A lone glutamate sits among phenylalanines on the face of this target, a TetR/AcrR family transcriptional regulator from Mesorhizobium. What should a small binding protein place against a patch that is mostly greasy but holds that one negative charge? We work through the question one design at a time. Every structure and every effect on binding here is a computed estimate, and none has been tested at the bench.

Target: MRVALELMTEKGFLSTGIEEVLSRSEVPRGSFYYYFPSKEAFGLEAIDAYDAFFANKIEKFLGNQRRSTIERIVAFMDDAEHGMSKYEFRRGCLVGNLGQEMGALPGSFRTKLVAVLQGWERRFAVCIADGQLRNEISDHLDPERLARLFWTGWEGAVLRAKLESNPQPLHIFGDAFLEILKAR

Starting binder, 63 residues: EDDEDELALGVRQVLAKKAKKFKKKKKSDSDSDSDSDSDSDEELEEMFELLEDAFMVLIIFLQ

Here is the predicted structure of the unmutated complex.
């Protein structure tokens, strides 16, 4: 236990997790390094795979032209709550979890995670701007700033929902955000 | 339910790019006969199945 704690504080949760997975896998280390020049490269590819999945989910809900902008955002939040409830709130967001790793997160990971979050924000900003053009939400606030606010608060809400094992943080943030969108 | 299936698709997309890049590099570097290429394709597919499992475990662990 003491040695594991020292490894986690020095090398970080991500580095230790990659090492453990590779140590337990049947993938030979020589063959692994032929395909992936480093454990860092393997971890970056895992982030890309998660982004491919999650970006498609965002597009599924926010791109649904058959619904109002508010309905699209509510559907996204409801789906996330359902997904967390399915695993009893033991799982959160990979990107948010890694973004909170202190001191051990390599610069390549920071750059990747920032880019992923910025991509998610752009998708939300497009949806919000469309809602403003449709007169479905208030048009006095910048869609890009609203998208940044959403993701900053939503990742915090997901963190709290996981920590507290209940959906209330999602509801509290979600309700407040929708009030901001509707305010005249 | 659908989320694990969609995540597996994301993992496969990443691995498919690796597989194409590796096969392309192998062709340009090698004069080996076709029998050797057939055995290499099976070994490559088996390796990427293990890598898919490793990616899925890591992503779940990090969530």
């Amino acid at each position: 236990m003491r040695v594991a704690l020292e490894l986690m504080t020095e090398k970080g949760f991500l580095s230790t997790g990659i090492e453990e997975v590779l140590s337990r896998s049947e993938v030979p280390r020589g063959s692994f390094y032929y395909y992936f020049p480093s454990k860092e490269a393997f971890g970056l590819e895992a982030i890309d795979a998660y982004d491919a999945f999650f970006a498609n989910k965002i597009e599924k809900f926010l791109g649904n032209q058959r619904r109002s902008t508010i309905e699209r955002i509510v559907a996204f939040m409801d789906d996330a709550e359902h997904g967390m409830s399915k695993y009893e709130f033991r799982r959160g967001c990979l990107v948010g979890n890694l973004g909170q790793e202190m001191g051990a997160l390599p610069g390549s990971f920071r750059t990747k995670l920032v880019a992923v979050l910025q991509g998610w924000e752009r998708r939300f900003a497009v949806c919000i701007a469309d809602g403003q053009l449709r007169n479905e939400i208030s048009d006095h606030l910048d869609p890009e700033r609203l998208a940044r606010l959403f993701w900053t608060g939503w990742e915090g809400a997901v963190l709290r929902a996981k920590l507290e094992s209940n959906p209330q943080p999602l509801h509290i943030f979600g309700d407040a955000f929708l009030e901001i969108l509707k305010a005249r | 339910e659908d989320d694990e299936d969609e995540l597996a698709l994301g993992v496969r997309q990443v691995l498919a790019k690796k597989a194409k890049k590796f096969k392309k590099k192998k062709k340009s570097d090698s004069d080996s006969d076709s029998d050797s290429d057939s055995d290499s394709d099976e070994e490559l597919e088996e390796m990427f199945e293990l890598l898919e499992d490793a990616f899925m475990v890591l992503i779940i662990f990090l969530q």

The glutamate is the target's Glu45, with Phe36 and Phe42 close by. The binder lays two helices on this surface. In the starting model, Lys18 on helix 1 forms a salt bridge with Glu45, while helix 2 offers a run of hydrophobic side chains. Acidic residues near the binder's start face the target's Lys57, Lys86 and Arg91. Each design below is compared with the running best, which changes only when a design is predicted to improve on it.

Q: Take lysine in place of Leu7 on helix 1 and alanine in place of Leu58 on helix 2. Would this variant bind the target weaker than the running best, or stronger?

A: Much weaker, by prediction, so the starting design stays the running best. Leu7 packs on the target's Tyr50 and Phe53, and Leu58 fills a greasy spot formed by Ile18, Val21 and Phe42. The model finds no reliable placement for the variant, so its new contacts can't be read. Probably a charge at 7 and a much smaller side chain at 58 both suit these surfaces poorly, but the pair was tried together and the blame can't be divided.

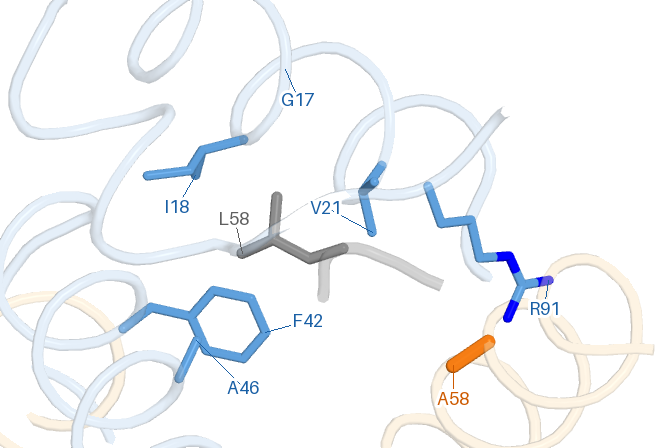
Alanine (orange) in place of Leu58 (gray), laid onto the earlier design's pose, with the target's Ile18, Val21 and Phe42 among the residues in blue. Here and below, any dashes link polar atoms that lie close in one sampled model; some don't hold up in repeat predictions, and the text doesn't count them.

Q: If we swap in alanine for Gly10 and arginine for Lys18, both on helix 1, does the binder hold onto the target any differently?

A: Yes, it is predicted to hold on better, and this becomes the running best. Gly10 hardly meets the target, whereas Ala10 packs on Ala52 and Phe53. Arg18 keeps what Lys18 had: a side-chain hydrogen bond to the backbone of Tyr35, packing on Phe36 and the salt bridge with Glu45. It also packs against Glu45 itself. The extra bulk at both positions may help, though neither substitution is tested alone.

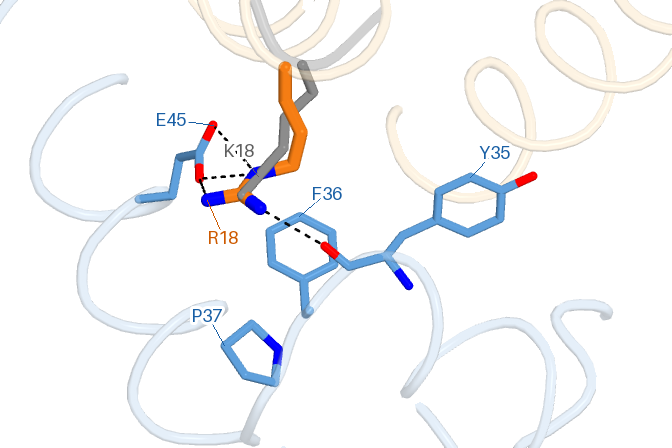
Arginine in place of Lys18, near the target's Tyr35, Phe36 and Glu45.

Q: Tell me whether the variant with asparagine in place of Glu1, at the binder's very start, and glycine in place of Leu58 gains or loses affinity for the target.

A: It loses a great deal of affinity, according to the model, and the running best stands. Glu1 packs on the target's Lys86, and Leu58 again covers Ile18, Val21 and Phe42. No trustworthy pose emerges for the variant. Glycine has no side chain to fill that greasy spot, which is a likely reason, although the change at Glu1 came along with it.

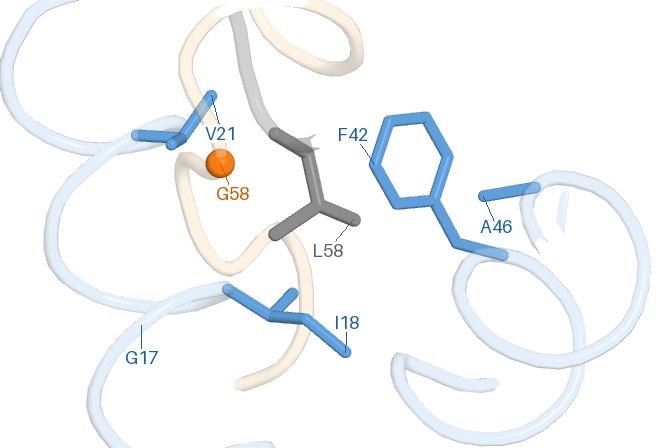
Glycine in place of Leu58, laid onto the earlier design's pose, with the target's Ile18, Val21 and Phe42.

Q: How's binding affected by lysine in place of Glu1, together with isoleucine in place of Leu62 near the end of helix 2?

A: It isn't, really; the prediction is about level, and the running best is kept. Lys1 has no steady contact, perhaps because it would face Lys86, a like charge. Ile62 gives up Phe13 and Leu14 but keeps Leu94 and Leu98, and its backbone still hydrogen-bonds to Asn97. One greasy side chain replaces another, which may be why so little changes.

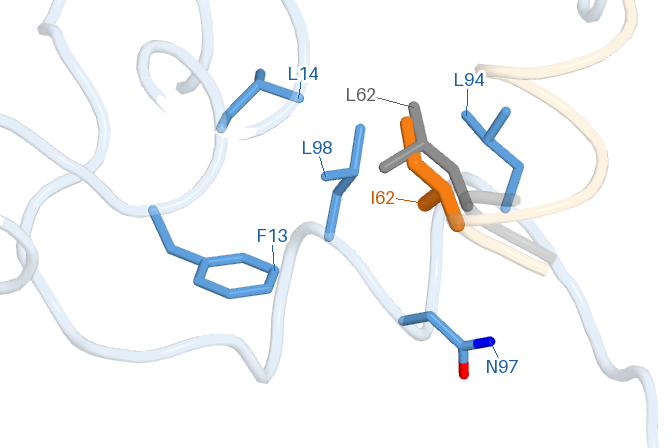
Isoleucine in place of Leu62, with the target's Phe13, Leu14, Leu94, Asn97 and Leu98.

Q: Now aspartate in place of Glu6 on helix 1 and phenylalanine in place of Leu62. Is the predicted binding weaker than the running best, or stronger?

A: Probably neither; the two come out roughly equal, and the running best remains. Asp6 packs on Phe53 just as Glu6 does, with the same charge. Phe62 trades Leu14 and Leu94 for Gly17, while holding Phe13, Leu98 and the backbone bond to Asn97. The contacts are exchanged rather than clearly increased.

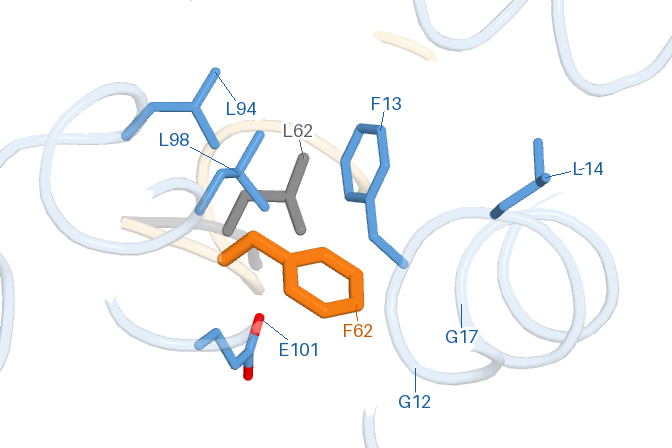
Phenylalanine in place of Leu62, with the target's Phe13, Leu14, Gly17, Leu94 and Leu98.

Q: Suppose isoleucine replaces Val14 on helix 1 and valine replaces Ile60 on helix 2. Does the binder hold on any differently?

A: Not really; the model expects much the same grip, and the running best doesn't change. Ile14 reaches Asp48 as well as Glu45 and Ala49, and Val60 still packs on Arg91. Elsewhere, Arg18 loses its packing on Glu45 and Leu62 loses Phe13. Both substitutions are modest swaps between hydrophobic residues, in keeping with a small effect.

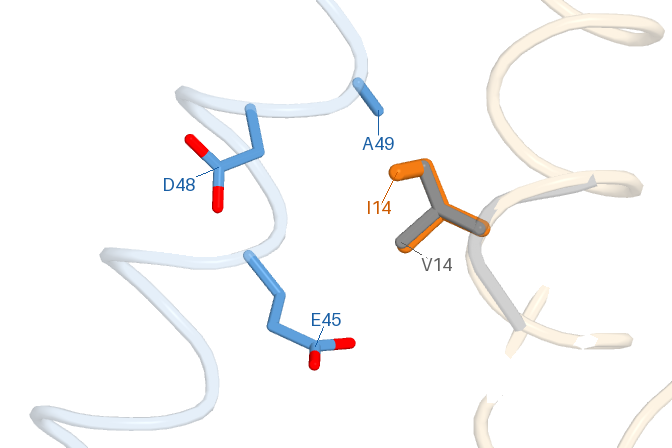
Isoleucine in place of Val14, with the target's Glu45, Asp48 and Ala49.

Q: Does the design with valine in place of Leu44 and glutamine in place of Ile60, both on helix 2, gain or lose affinity?

A: It gains affinity, by prediction, and becomes the running best. Val44 still packs on Tyr35 and Gln60 still packs on Arg91, while nearby Ile59 picks up Tyr50. A polar side chain may suit the charged Arg91 better than a greasy one, but the contacts at the two changed positions are the same as before, so this is only a suggestion.

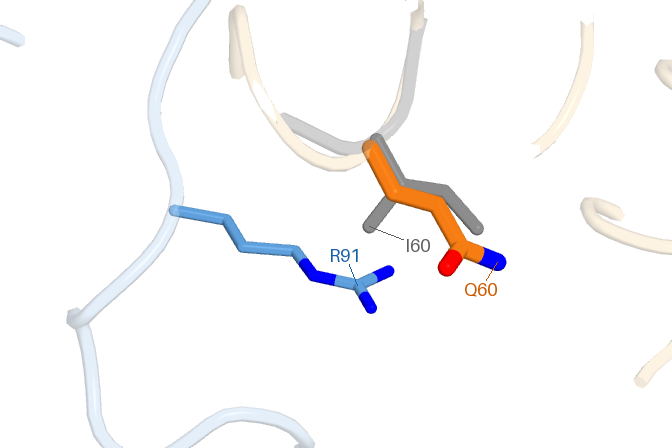
Glutamine in place of Ile60, beside the target's Arg91.

Q: What happens to binding with asparagine in place of Leu50 and tryptophan in place of Phe61, both on helix 2?

A: It suffers, in the model's estimate, and the running best stays. Leu50 packs on Glu26 and Val27, and Asn50 scarcely meets either. Trp61 keeps Phe13 and Gly17, as Phe61 had them. The polar asparagine is the more visible loss, though the two substitutions are not separated.

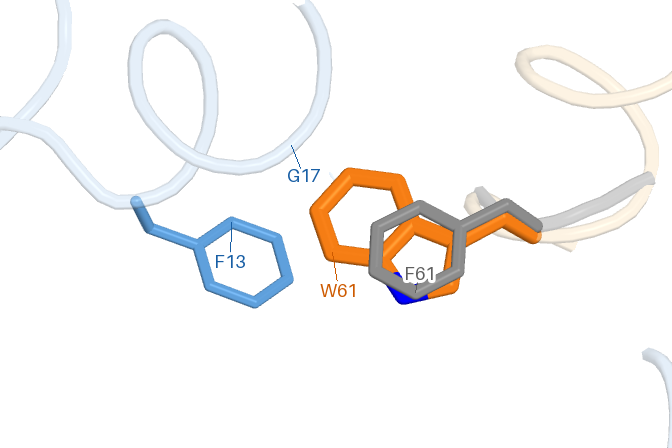
Tryptophan in place of Phe61, with the target's Phe13 and Gly17.

Q: Leucine in place of Val57 and, once more, phenylalanine in place of Leu62, both on helix 2: weaker than the running best, or stronger?

A: Stronger, most likely, and this is the new running best. Val57 hardly grazes Val21, while Leu57 packs on both Val21 and Arg24. Phe62 keeps Leu98 and the backbone bond to Asn97 but loses Phe13, Leu14 and Leu94. Phenylalanine at 62 made little difference in its earlier pairing, so the larger side chain at 57 may matter here; the background has changed too, so that stays an inference.

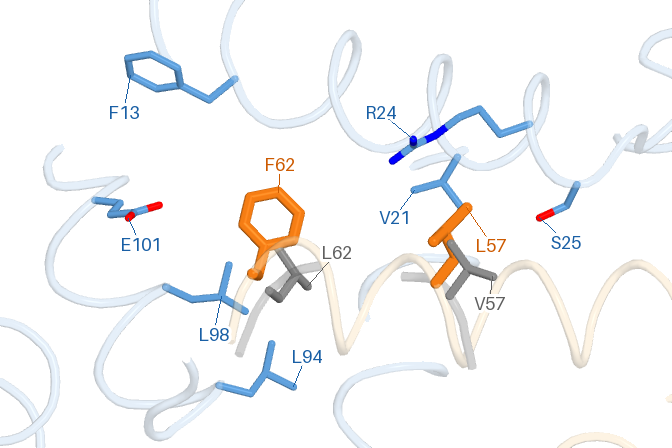
Leucine in place of Val57 and phenylalanine in place of Leu62, with the target's Phe13, Val21, Arg24, Leu94 and Leu98.

Q: If tryptophan goes in for Arg18 on helix 1 and threonine for Ala54 on helix 2, is the hold on the target any different?

A: Yes, the binder is predicted to lose its hold badly, and the running best is unchanged. Arg18 supplies the salt bridge with Glu45 and the hydrogen bond to Tyr35's backbone. Ala54 packs on Phe42, and its backbone bonds to Ser25. The variant has no dependable pose. Tryptophan carries no positive charge to answer Glu45, a plausible cause, with threonine's share unknown.

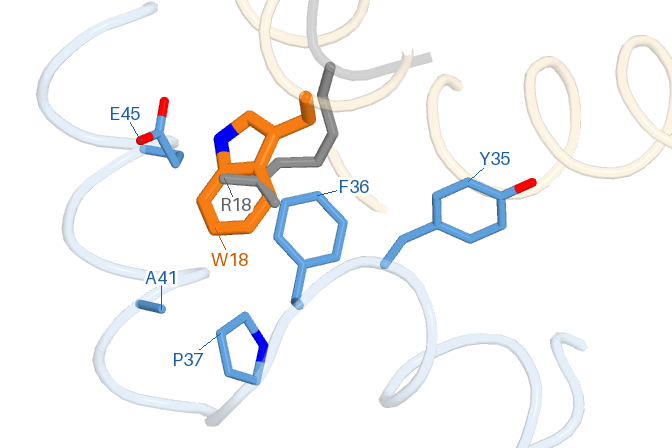
Tryptophan in place of Arg18, with the target's Tyr35, Phe36 and Glu45.

Q: Tell me which way affinity goes with glycine in place of Asp31, in the loop between the helices, and methionine in place of Phe55 on helix 2.

A: Up, the model says, and the running best moves to this design. Residue 31 has no steady contact with the target before or after. Met55 keeps Phe42, Glu45 and Ala46 but lets go of Phe36 and Ala49. Elsewhere, Leu15 gains Phe36 and Ala54 gains Val21, while a few other contacts disappear. The contacts don't clearly explain the gain.

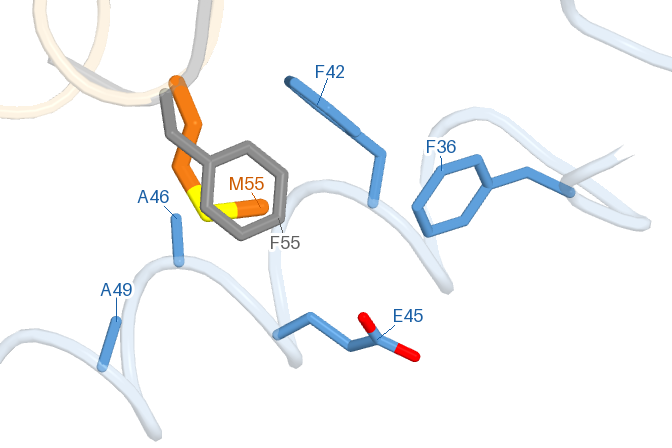
Methionine in place of Phe55, with the target's Phe36, Phe42, Glu45, Ala46 and Ala49.

Q: How does binding respond to arginine in place of Glu4 and alanine in place of Arg18, both on helix 1?

A: Very negatively, by prediction, so the running best holds. Glu4 hydrogen-bonds to Tyr87, and Arg18 again holds Glu45 and Tyr35's backbone. No credible pose is found for the variant. Alanine can't form a salt bridge with Glu45, which probably hurts, but the reversed charge at position 4 may contribute.

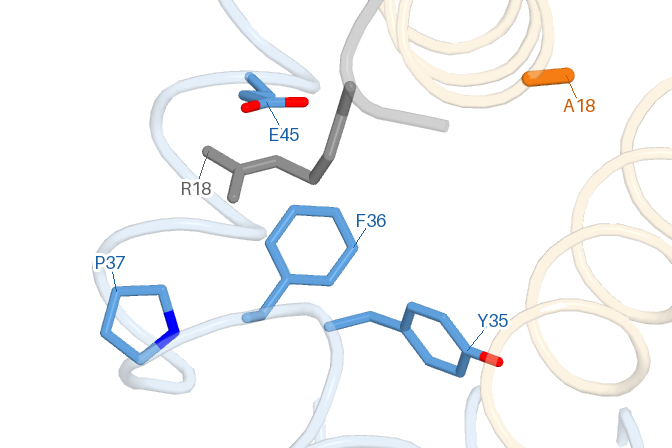
Alanine in place of Arg18, laid onto the earlier design's pose, with the target's Tyr35, Phe36 and Glu45.

Q: Try alanine in place of Asp3 and lysine in place of Arg18, both on helix 1. Weaker than the running best, or stronger?

A: Weaker, most likely, and the running best is kept. Ala3 still packs on Phe53 but gives up the salt bridge with Lys57, although it also removes a like charge near Asp79. Lys18 keeps Phe36 and the bond to Tyr35's backbone, yet its salt bridge with Glu45 is gone from this model. Fewer charge pairs may explain the drop, without showing which substitution costs more.

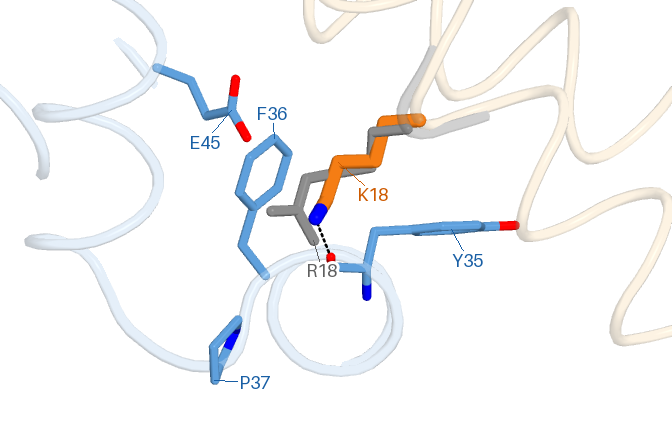
Lysine in place of Arg18, with the target's Tyr35, Phe36 and Glu45.

Q: With methionine in place of Phe61 and leucine in place of Phe62, at the end of helix 2, does the binder hold on differently?

A: Hardly; the predicted binding is about the same, and the running best stays. Phe61 has no steady contact by now, and Met61 packs on Gly17. Leu62 swaps Phe13 and Gly17 for Leu94, keeping Leu14, Leu98 and the backbone bond to Asn97. Both positions remain hydrophobic, which fits the small effect.

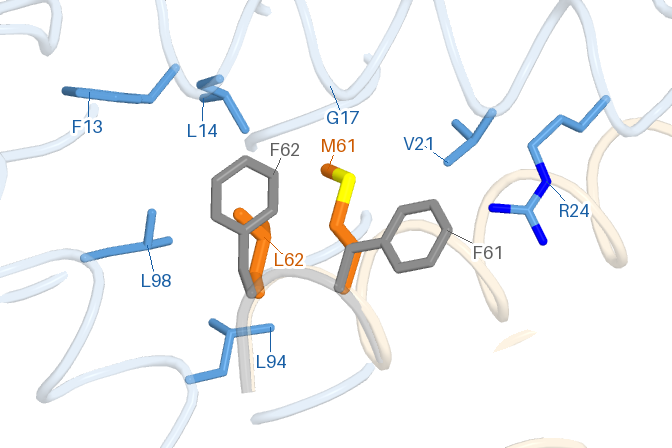
Methionine in place of Phe61 and leucine in place of Phe62, with the target's Phe13, Leu14, Gly17, Leu94 and Leu98.

Q: Does glycine in place of Ser40, with threonine in place of Asp53, both on helix 2, gain or lose affinity?

A: Neither; affinity is predicted to be unchanged, and so is the running best. Residue 40 has no steady contact either way, and residue 53 only grazes Ser25 whichever side chain it carries. Asp2's salt bridge with Lys86 drops out of this model, without a visible penalty.

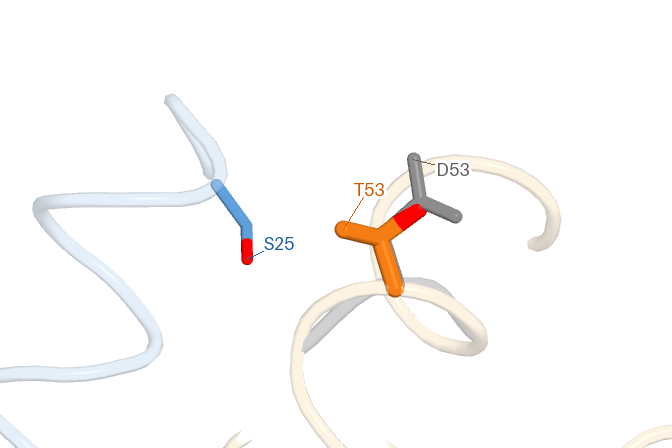
Threonine in place of Asp53, beside the target's Ser25, in the design that also changes Ser40.

Q: And how's binding affected by glutamate in place of Asp5 on helix 1, with the same threonine in place of Asp53?

A: It isn't, as far as the model can tell, and the running best carries through. Residue 5 has no steady contact before or after, and residue 53 still only grazes Ser25. Positions that do little at the interface leave little to change.

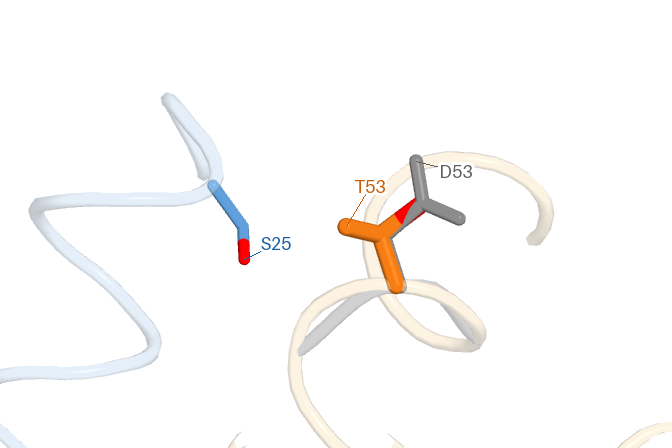
Threonine in place of Asp53, beside the target's Ser25, in the design that also changes Asp5.

The overall best is therefore the design that brought in Gly31 and Met55, on top of Ala10, Arg18, Val44, Gln60, Leu57 and Phe62. It is predicted to bind far better than the starting binder.

Final binder: EDDEDELALAVRQVLAKRAKKFKKKKKSDSGSDSDSDSDSDEEVEEMFELLEDAMMLLIQFFQ

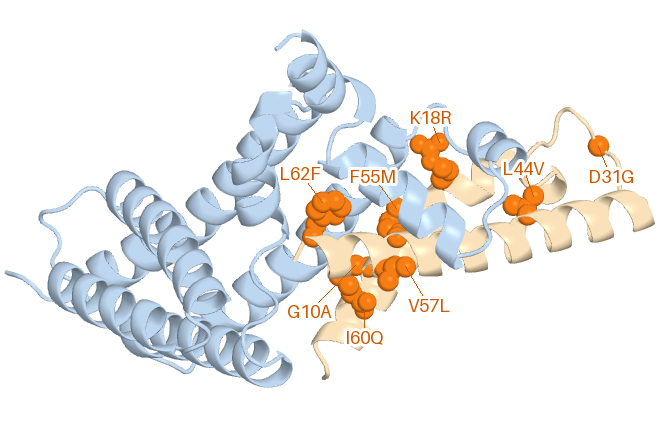
The whole final complex, target in pale blue and binder in pale orange, with the side chains that differ from the start shown as orange spheres.

So what does this target want from a binder? The predictions favor a positive side chain at position 18 to answer Glu45, with arginine the best supported; lysine, alanine and tryptophan all came out behind it, each alongside another change. They favor leucine at 58, against Ile18, Val21 and Phe42, since both smaller replacements went with steep predicted losses. Position 57 seems to welcome leucine, and position 62 accepts leucine, isoleucine or phenylalanine, its backbone bonding to Asn97 each time. Methionine at 55 and glutamine at 60 came with predicted gains, though their partners share the credit. Near the binder's start, keeping Asp3 and Glu4 opposite Lys57 and Tyr87 looks prudent. What to avoid, with the same caution about paired changes, is a charge at 7, a polar residue at 50, or a cavity at 58.